The binder covered a patch of the ribonuclease P protein component from Cytophagales where strands bearing aromatic side chains met lysine-containing loops. It was a nanobody, numbered here sequentially along the chain, as is the target.

Target sequence: MRDCTFSKRERLHSKKLIKELFAKGSSFFLYPFKVIYLNQPNDTTHRLLVSVSKKKLRRAVDRNYIKRRVKEAYRLNKYVLEERGVPKKLIALIYVSQDLMGYREIEPKLKKILHKIPAAKNPTNE

Starting nanobody: EVQLVESGGGVVQPGGSLRLSCVASRIIRRLGVMAWYRQTPGNQRDWLATIDRDLDTFYADSVKGRFTVSRDNAKNTVYLQMNSLRPEDTALYYCRDEKRDYWGQGTLVTVSS

This is the structural model for those sequences.
């Protein structure tokens, strides 16, 4: 059974954890996202941060448009992490495009990202 | 038709430096989000560095501090400055236009004693 919810627990809000993710996280790039992730083996869920800067999209309505579509794509596709047995992680998705991409463009990219996040319990770069 | 052409590869000793260039065809009127990748035989292409239109740069952990990506929009060219090269950096190096999904043919870098 696929879980398609996106609860408050699954959102990354803690300033301490965000700092740790950016300081210690491993990264890769899959346009339009820079992806940063960090194992959190004692957590009960994956936690997601979606970042869209004013530098990329000046209007708040456009930034929120992208954030909503990315969160929707995550909600519908996060089952990939469960089926792959991926240990719980902090995940940041940093949007680097100046284009206002639609859901049909974002969703396949996000699904590929979820397949690429390592399932290994010990990160190879650490 | 070839849209991206890498150059500047060659043979270098460990600790040495190389500067790679990627020239985009005039059909690509403005460079978008541009990236460098490398590939060893039998492996997938590994992402190394990205430079966006705002000149923000992003680096893989394996090359951070040693490699610098830059661009010259007037010349439609992206560069990869590679310093402190190691034998593990031996690979075929590719330039990519991320939005258009264009790849160059690659330029070979060999780091050997």
């Amino acid at each position: 059974m696929r879980d398609c919810t996106f609860s408050k627990r699954e959102r990354l809000h803690s300033k301490k954890l965000i700092k740790e993710l950016f300081a210690k996280g491993s990264s890769f790039f899959l346009y339009p996202f820079k992806v940063i992730y960090l194992n959190q083996p004692n957590d009960t869920t994956h936690r997601l941060l979606v970042s869209v800067s004013k530098k990329k999209l000046r209007r708040a309505v456009d930034r929120n448009y992208i954030k909503r579509r990315v969160k929707e794509a995550y909600r519908l596709n996060k089952y990939v992490l469960e089926e792959r047995g991926v240990p719980k992680k902090l995940i940041a998705l940093i949007y680097v495009s100046q284009d206002l991409m639609g859901y049909r463009e974002i969703e396949p990219k996000l699904k590929k990202i979820l397949h690429k996040i390592p399932a290994a319990k010990n990160p190879t770069n650490e | 038709e070839v849209q991206l052409v890498e150059s500047g590869g060659g043979v270098v000793q460990p600790g040495g430096s190389l500067r790679l260039s990627c020239v985009a065809s005039r059909i690509i009127r403005r460079l978008g989000v541009m990236a460098w990748y490398r590939q060893t035989p039998g492996n997938q292409r590994d992402w190394l560095a990205t430079i966006d239109r705002d000149l923000d740069t992003f680096y893989a952990d394996s090359v951070k501090g040693r490699f610098t990506v830059s661009r010259d929009n007037a010349k439609n060219t992206v560069y990869l400055q590679m310093n402190s090269l190691r034998p593990e950096d031996t690979a075929l190096y590719y330039c990519r236009d991320e939005k258009r999904d264009y790849w160059g043919q690659g330029t070979l870098v060999t780091v050997s004693s």

The structures and binding outcomes were all computer predictions, judged by a model's score for the interface.

At the outset, the binder's Val33, Trp47, Thr50 and Glu98 gathered around the target's Phe28, Phe29 and Tyr31. Three CDR2 aspartates, Asp52, Asp54 and Asp56, faced the target's Lys55 and Lys56. Binder Phe58 rested against target Lys34 and Val96, and binder Lys99 paired with target Asp99. Each step mutated the template, meaning the best design up to that point, and was compared with it.

## Step 1: D54S

D54S, in CDR2, was predicted to boost binding and became the template. The aspartate had formed a salt bridge with target Lys56. Serine gave that up, kept a hydrogen bond to target Gln98 and added one to the backbone of target Lys55. With two other aspartates already serving Lys56, a small neutral hydrogen bonder may have suited this spot better than a third charge.

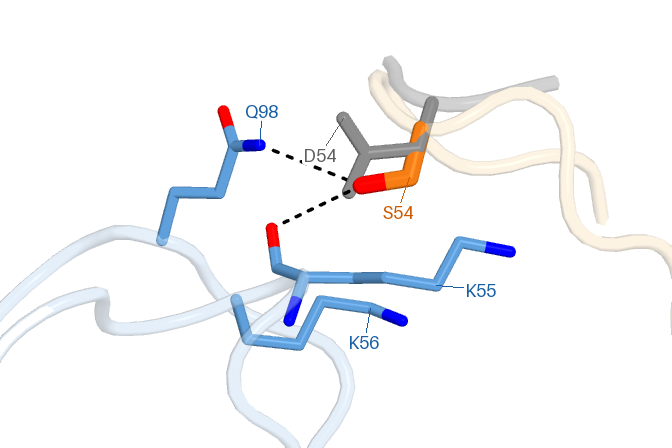
D54S beside target Lys55, Lys56 and Gln98, with the old side chain gray, the new one orange and target residues blue. Dashes in these pictures mark polar contacts in a single prediction; only those that persist from model to model count as bonds in the text.

## Step 2: Y59F

Y59F left the score essentially unchanged and was not kept. Either ring at this CDR2 position only grazed target Ser27, so the tyrosine hydroxyl apparently added little.

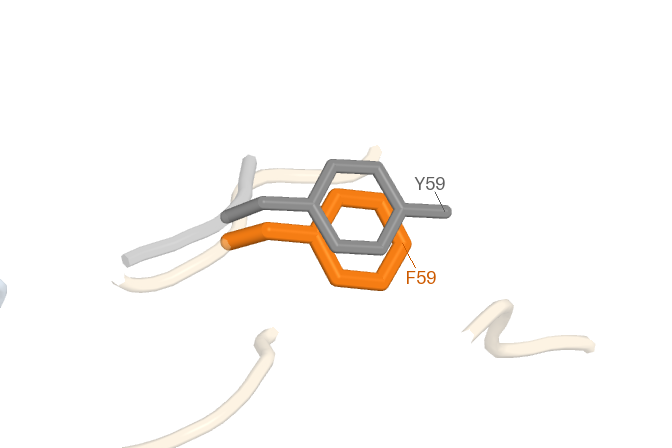
Y59F, with no target residue near enough to be drawn.

## Step 3: R53G and Y59L

Together, R53G and Y59L were superior by the score, and both entered the template. Binder Arg53 had lain against target Gln98, which glycine hardly reached, while Leu59 remained at the fringe near target Ser27. Binder Ser54 traded its hydrogen bonds to target Lys55 and Gln98 for one to Lys56. The CDR2 loop may have settled differently, but neither mutation could be credited alone.

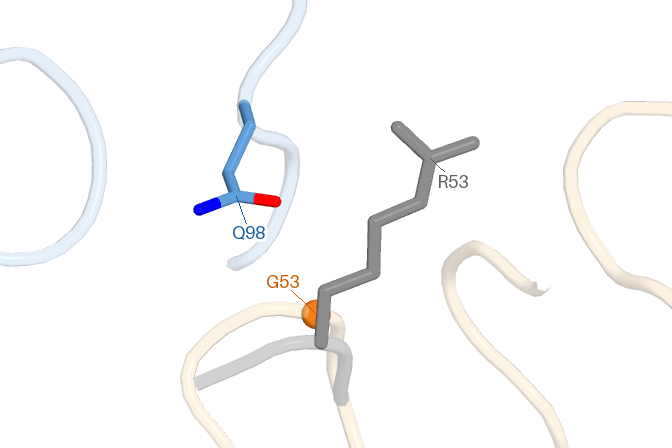
R53G next to target Gln98.

## Step 4: D52N

D52N was predicted to diminish binding sharply and was rejected. In CDR2, Asp52 had leaned against target Lys56 and formed a salt bridge with it. With asparagine, the model could not place the nanobody reliably. Since the two side chains have nearly the same shape, the missing negative charge was the likely cause.

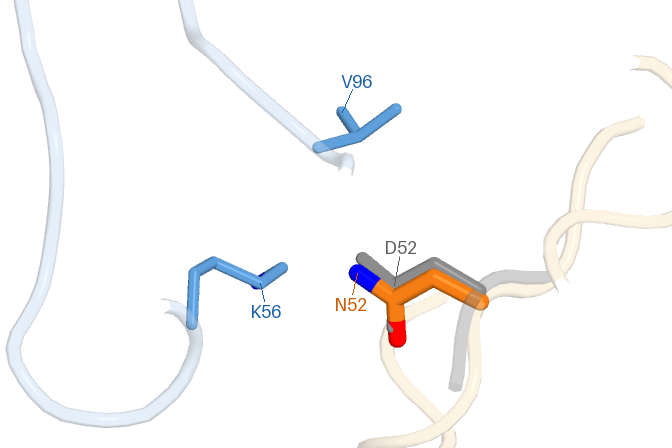
D52N, overlaid on the template's pose, with target Lys56 and Val96.

## Step 5: T50L

T50L proved far inferior by the score, so threonine stayed. Leucine still met target Phe29 from this CDR2 position, but binder Val33 lost contact with target Val96, and binder Asp52 and Ser54 fitted less closely against the target lysines. The larger side chain plausibly disturbed how its neighbours were seated.

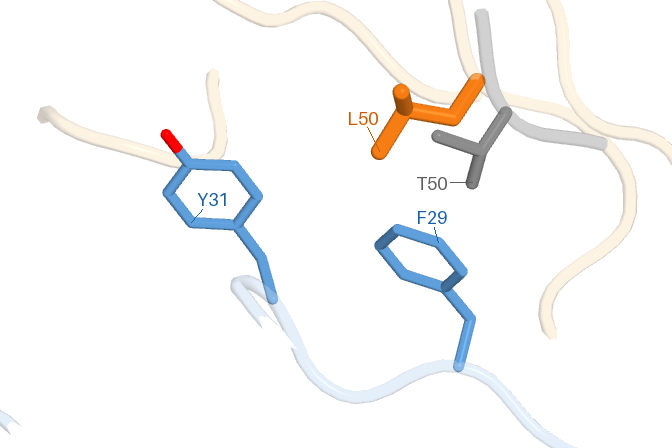
T50L beside target Phe29 and Tyr31.

## Step 6: T50P

T50P also greatly diminished predicted binding and was dropped. Proline kept the contact with target Phe29, yet binder Phe58 exchanged target Val96 for Phe29, and binder Ser54 lost its hydrogen bond to target Lys56. Proline is compact but restricts the backbone and lacks a hydroxyl, so the position seemed to need more than small size.

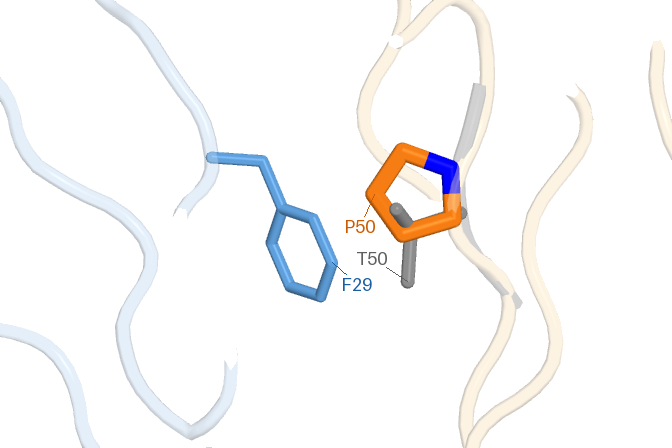
T50P beside target Phe29.

## Step 7: D52H

With D52H the design was far inferior by the score, and the template stood. Once again the complex had no dependable modelled arrangement. Histidine is bulkier than aspartate and offers no negative charge to target Lys56, which supported the view that the salt bridge anchored CDR2.

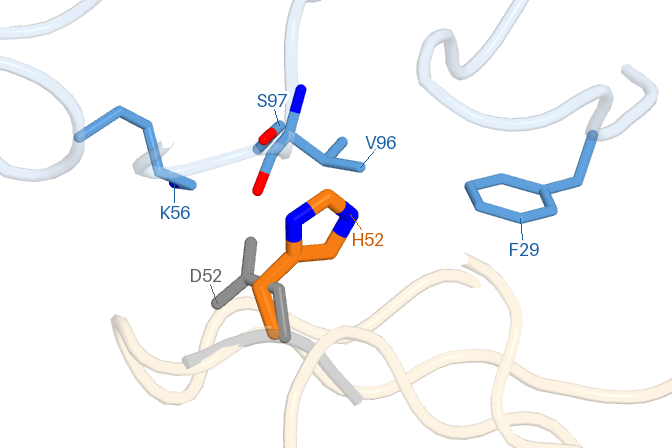
D52H, overlaid on the template's pose, with target Phe29, Lys56, Val96 and Ser97.

## Step 8: G53R and S54D

The double reversion G53R and S54D was predicted to diminish binding and was discarded. Arginine regained its contact with target Gln98. Asp54 bonded to Gln98 too, and replaced serine's hydrogen bond to target Lys56 with a salt bridge, while binder Asp52 lost its close fit against that lysine. The carboxylates may have competed for one partner, in keeping with step 1, although both mutations could have contributed.

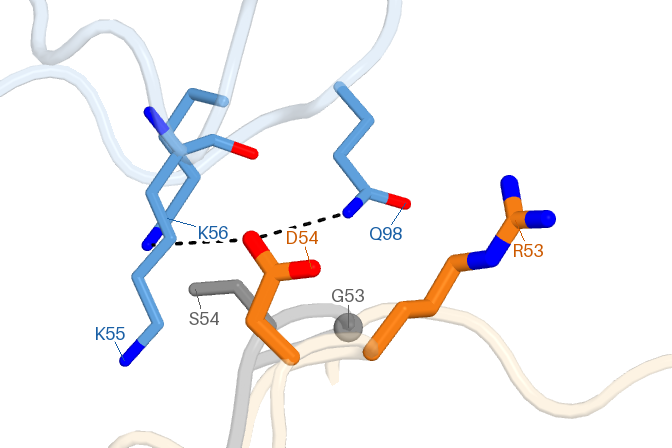
S54D and G53R with target Lys55, Lys56 and Gln98.

## Step 9: G32N and G53R

G32N with G53R made no appreciable difference to the score, and neither was adopted. Position 32, in CDR1, had no lasting contact with the target as either residue. Arg53 lay against target Gln98 and hydrogen-bonded to it, without net benefit. Arginine thus looked tolerable, pointing to Asp54 as the likelier liability in step 8, unless Asn32 masked a cost.

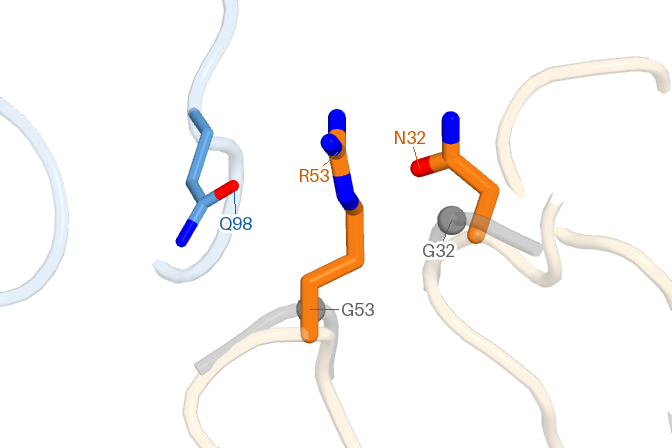
G53R and G32N, with target Gln98.

## Step 10: F58Y

F58Y was predicted to boost binding and was carried into the template. The CDR2 ring still rested against target Lys34 and Val96, and its new hydroxyl hydrogen-bonded to target Lys56. In the binder's framework, Trp47 gained contact with target Lys34, and Asp61 formed hydrogen bonds to target Ser27, including its backbone. Tyrosine probably suited this site because it could cover a nonpolar surface while reaching a charged group at its edge.

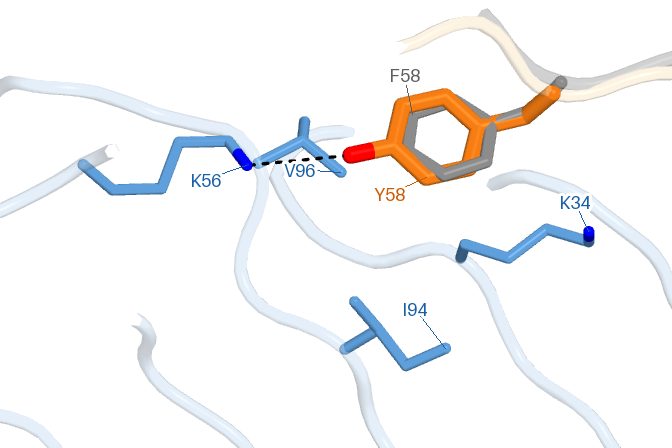
F58Y among target Lys34, Lys56, Ile94 and Val96.

## Step 11: L59Q

The score was indifferent to L59Q, and leucine was retained. Both side chains merely brushed target Ser27 and Lys34, which presumably explained why a polar residue served as well as a hydrophobic one.

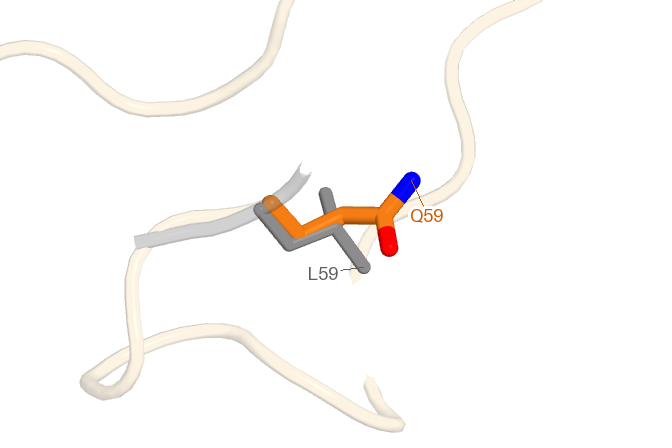
L59Q, with no target residue within drawing range.

## Step 12: K99T

K99T, in CDR3, caused a large drop in predicted binding and was rejected. The lysine had lain along target Tyr31 and formed a salt bridge with target Asp99. Threonine, short and neutral, scarcely reached either, and binder Asp61 also lost its hydrogen bonds to target Ser27. Lysine seemed to do two jobs, meeting the ring with its hydrocarbon chain and the acid with its amine.

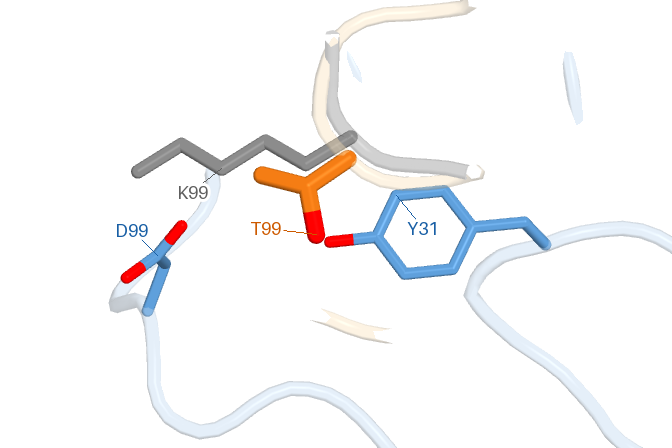
K99T facing target Tyr31 and Asp99.

## Step 13: E98L

E98L was much inferior by the score and was set aside. Like glutamate, leucine at this CDR3 position touched target Phe29 and Tyr31. Elsewhere, binder Tyr58 gained contact with target Phe29 and binder Asp56 with target Lys55, but binder Trp47 lost target Phe28 and Lys34, and binder Asp61 lost its bond to the target's Ser27 backbone. A hydrophobic residue might seem natural beside two rings, yet this one appeared to shift the wider interface unfavourably.

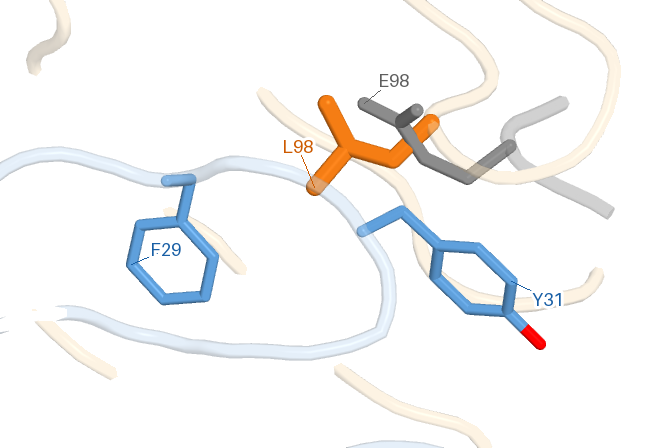
E98L beside target Phe29 and Tyr31.

## Step 14: E98F

E98F was predicted to diminish binding, though less severely than leucine, and glutamate stayed. Phenylalanine met the same two target rings, while binder Lys99 lost its close fit against target Asp99. Glutamate's charge may have suited this basic target, but the contacts did not fully explain its advantage.

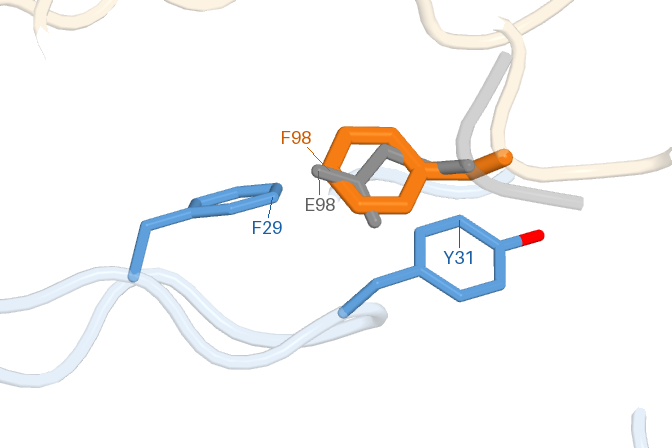
E98F beside target Phe29 and Tyr31.

## Step 15: S54N and Y58D

Combining S54N and Y58D gave a design far inferior by the score, so neither was kept. Asn54 hydrogen-bonded to target Gln98 and the Lys55 backbone instead of Lys56. Asp58 gained a salt bridge with target Lys34 but gave up tyrosine's contacts with target Val96 and Lys56. Binder Val33, Trp47 and Asp52 lost contacts too. The new ion pair evidently could not offset these changes, though the blame could not be divided between the mutations.

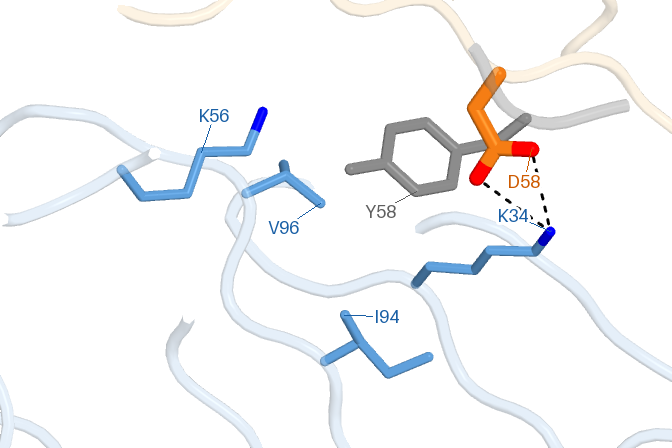
Y58D among target Lys34, Lys56, Ile94 and Val96.

## Step 16: T50M

Predicted binding fell steeply with T50M, which was discarded. Methionine kept the contact with target Phe29, and binder Tyr58 now reached that ring too, but binder Val33 lost target Val96 and binder Trp47 lost target Phe28 and Lys34. All three replacements for Thr50 had touched Phe29 while disrupting other contacts, suggesting that threonine's particular shape or its hydroxyl helped seat the interface.

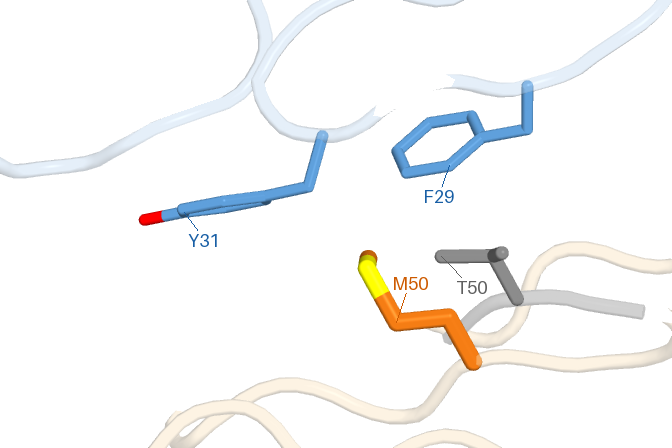
T50M beside target Phe29 and Tyr31.

## Step 17: D52Q

D52Q was predicted to diminish binding greatly, leaving the template unchanged. Glutamine hydrogen-bonded to the backbone of target Val96, but aspartate's salt bridge to target Lys56 and its close contacts with both residues were gone. Binder Val33, Trp47 and Ser54 also lost contacts. Asparagine, histidine and glutamine all lacked the negative charge, the simplest explanation for their shared outcome.

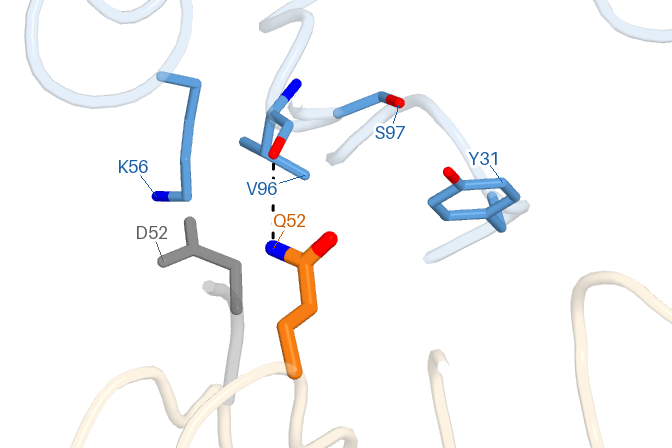
D52Q with target Tyr31, Lys56, Val96 and Ser97.

## Step 18: V33S and E98M

By the score, V33S with E98M was far inferior, and both were rejected. In CDR1, serine kept valine's contact with target Tyr31 but not Val96. Methionine likewise kept target Tyr31 but lost Phe29. Binder Trp47, Asp52 and Asp61 each lost a contact as well. Thinner coverage of the nonpolar patch may have been responsible, though the effect of V33S alone remained unknown.

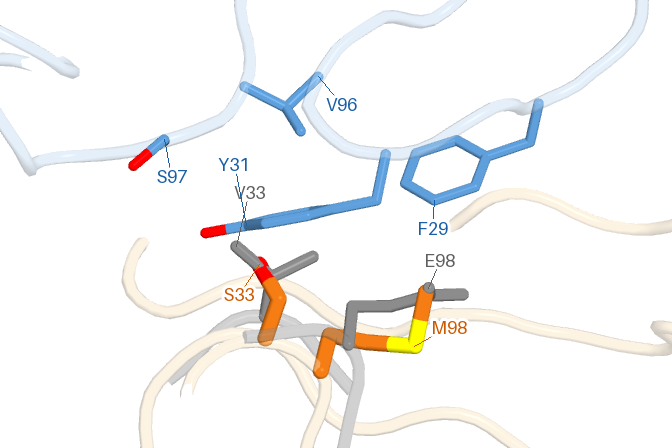
V33S and E98M with target Phe29, Tyr31, Val96 and Ser97.

## Step 19: L59Y

Restoring tyrosine through L59Y left the score about level, and the template kept leucine. Both residues only skimmed target Ser27 and Lys34. Binder Asp61 lost its hydrogen bonds to Ser27 without evident penalty, so those bonds were probably not decisive, and position 59 again appeared permissive.

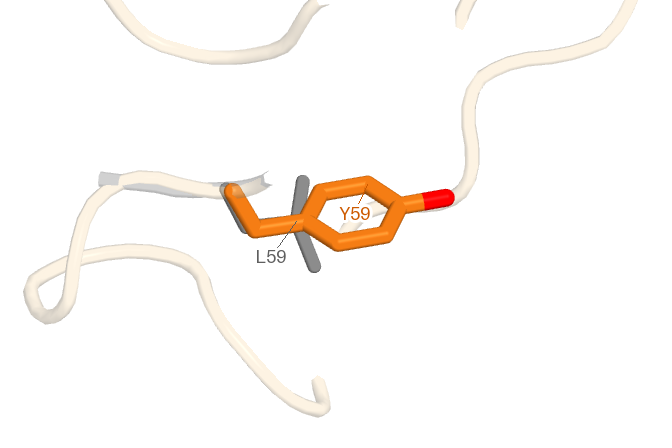
L59Y, with no target residue close enough to show.

## The resulting design

The best design was the template from step 10, carrying R53G, D54S, F58Y and Y59L. It was far superior to the starting nanobody by the score, and its interface was predicted with confidence.

Final nanobody: EVQLVESGGGVVQPGGSLRLSCVASRIIRRLGVMAWYRQTPGNQRDWLATIDGSLDTYLADSVKGRFTVSRDNAKNTVYLQMNSLRPEDTALYYCRDEKRDYWGQGTLVTVSS

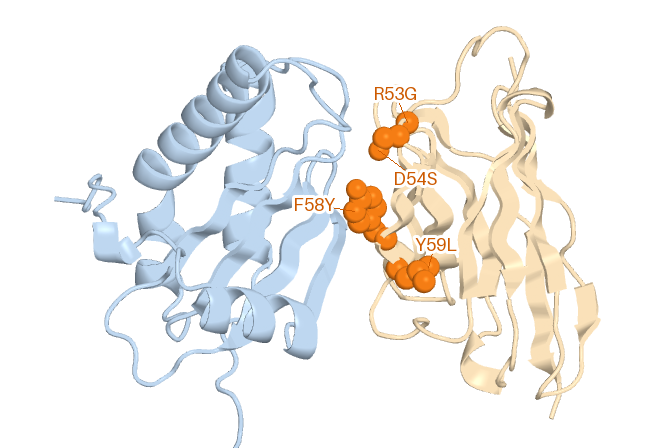
The whole final complex, with the target pale blue, the binder pale orange and side chains that differ from the start as orange spheres.

## What the predictions favoured

Around target Lys56, the predictions favoured a binder with aspartate at 52 for the salt bridge, a small neutral serine at 54, and tyrosine at 58 to add a hydrogen bond while covering target Lys34 and Val96. Binder Asp56 paired with target Lys55 and Lys56 but was never varied.

Against the target's aromatic patch, they favoured the binder's compact Thr50, its acidic Glu98 and its long, positive Lys99, which spanned target Tyr31 and Asp99. Binder Val33 and Trp47 supplied nonpolar contact, although the former was never changed alone and the latter never at all. Binder position 59 accepted varied side chains, and 53 appeared to tolerate glycine or arginine.

The changes to avoid, on these predictions, were removing the charge at binder position 52, restoring an acid at 54, putting leucine, methionine or proline at 50, making 98 hydrophobic, and swapping the lysine at 99 for a short neutral residue.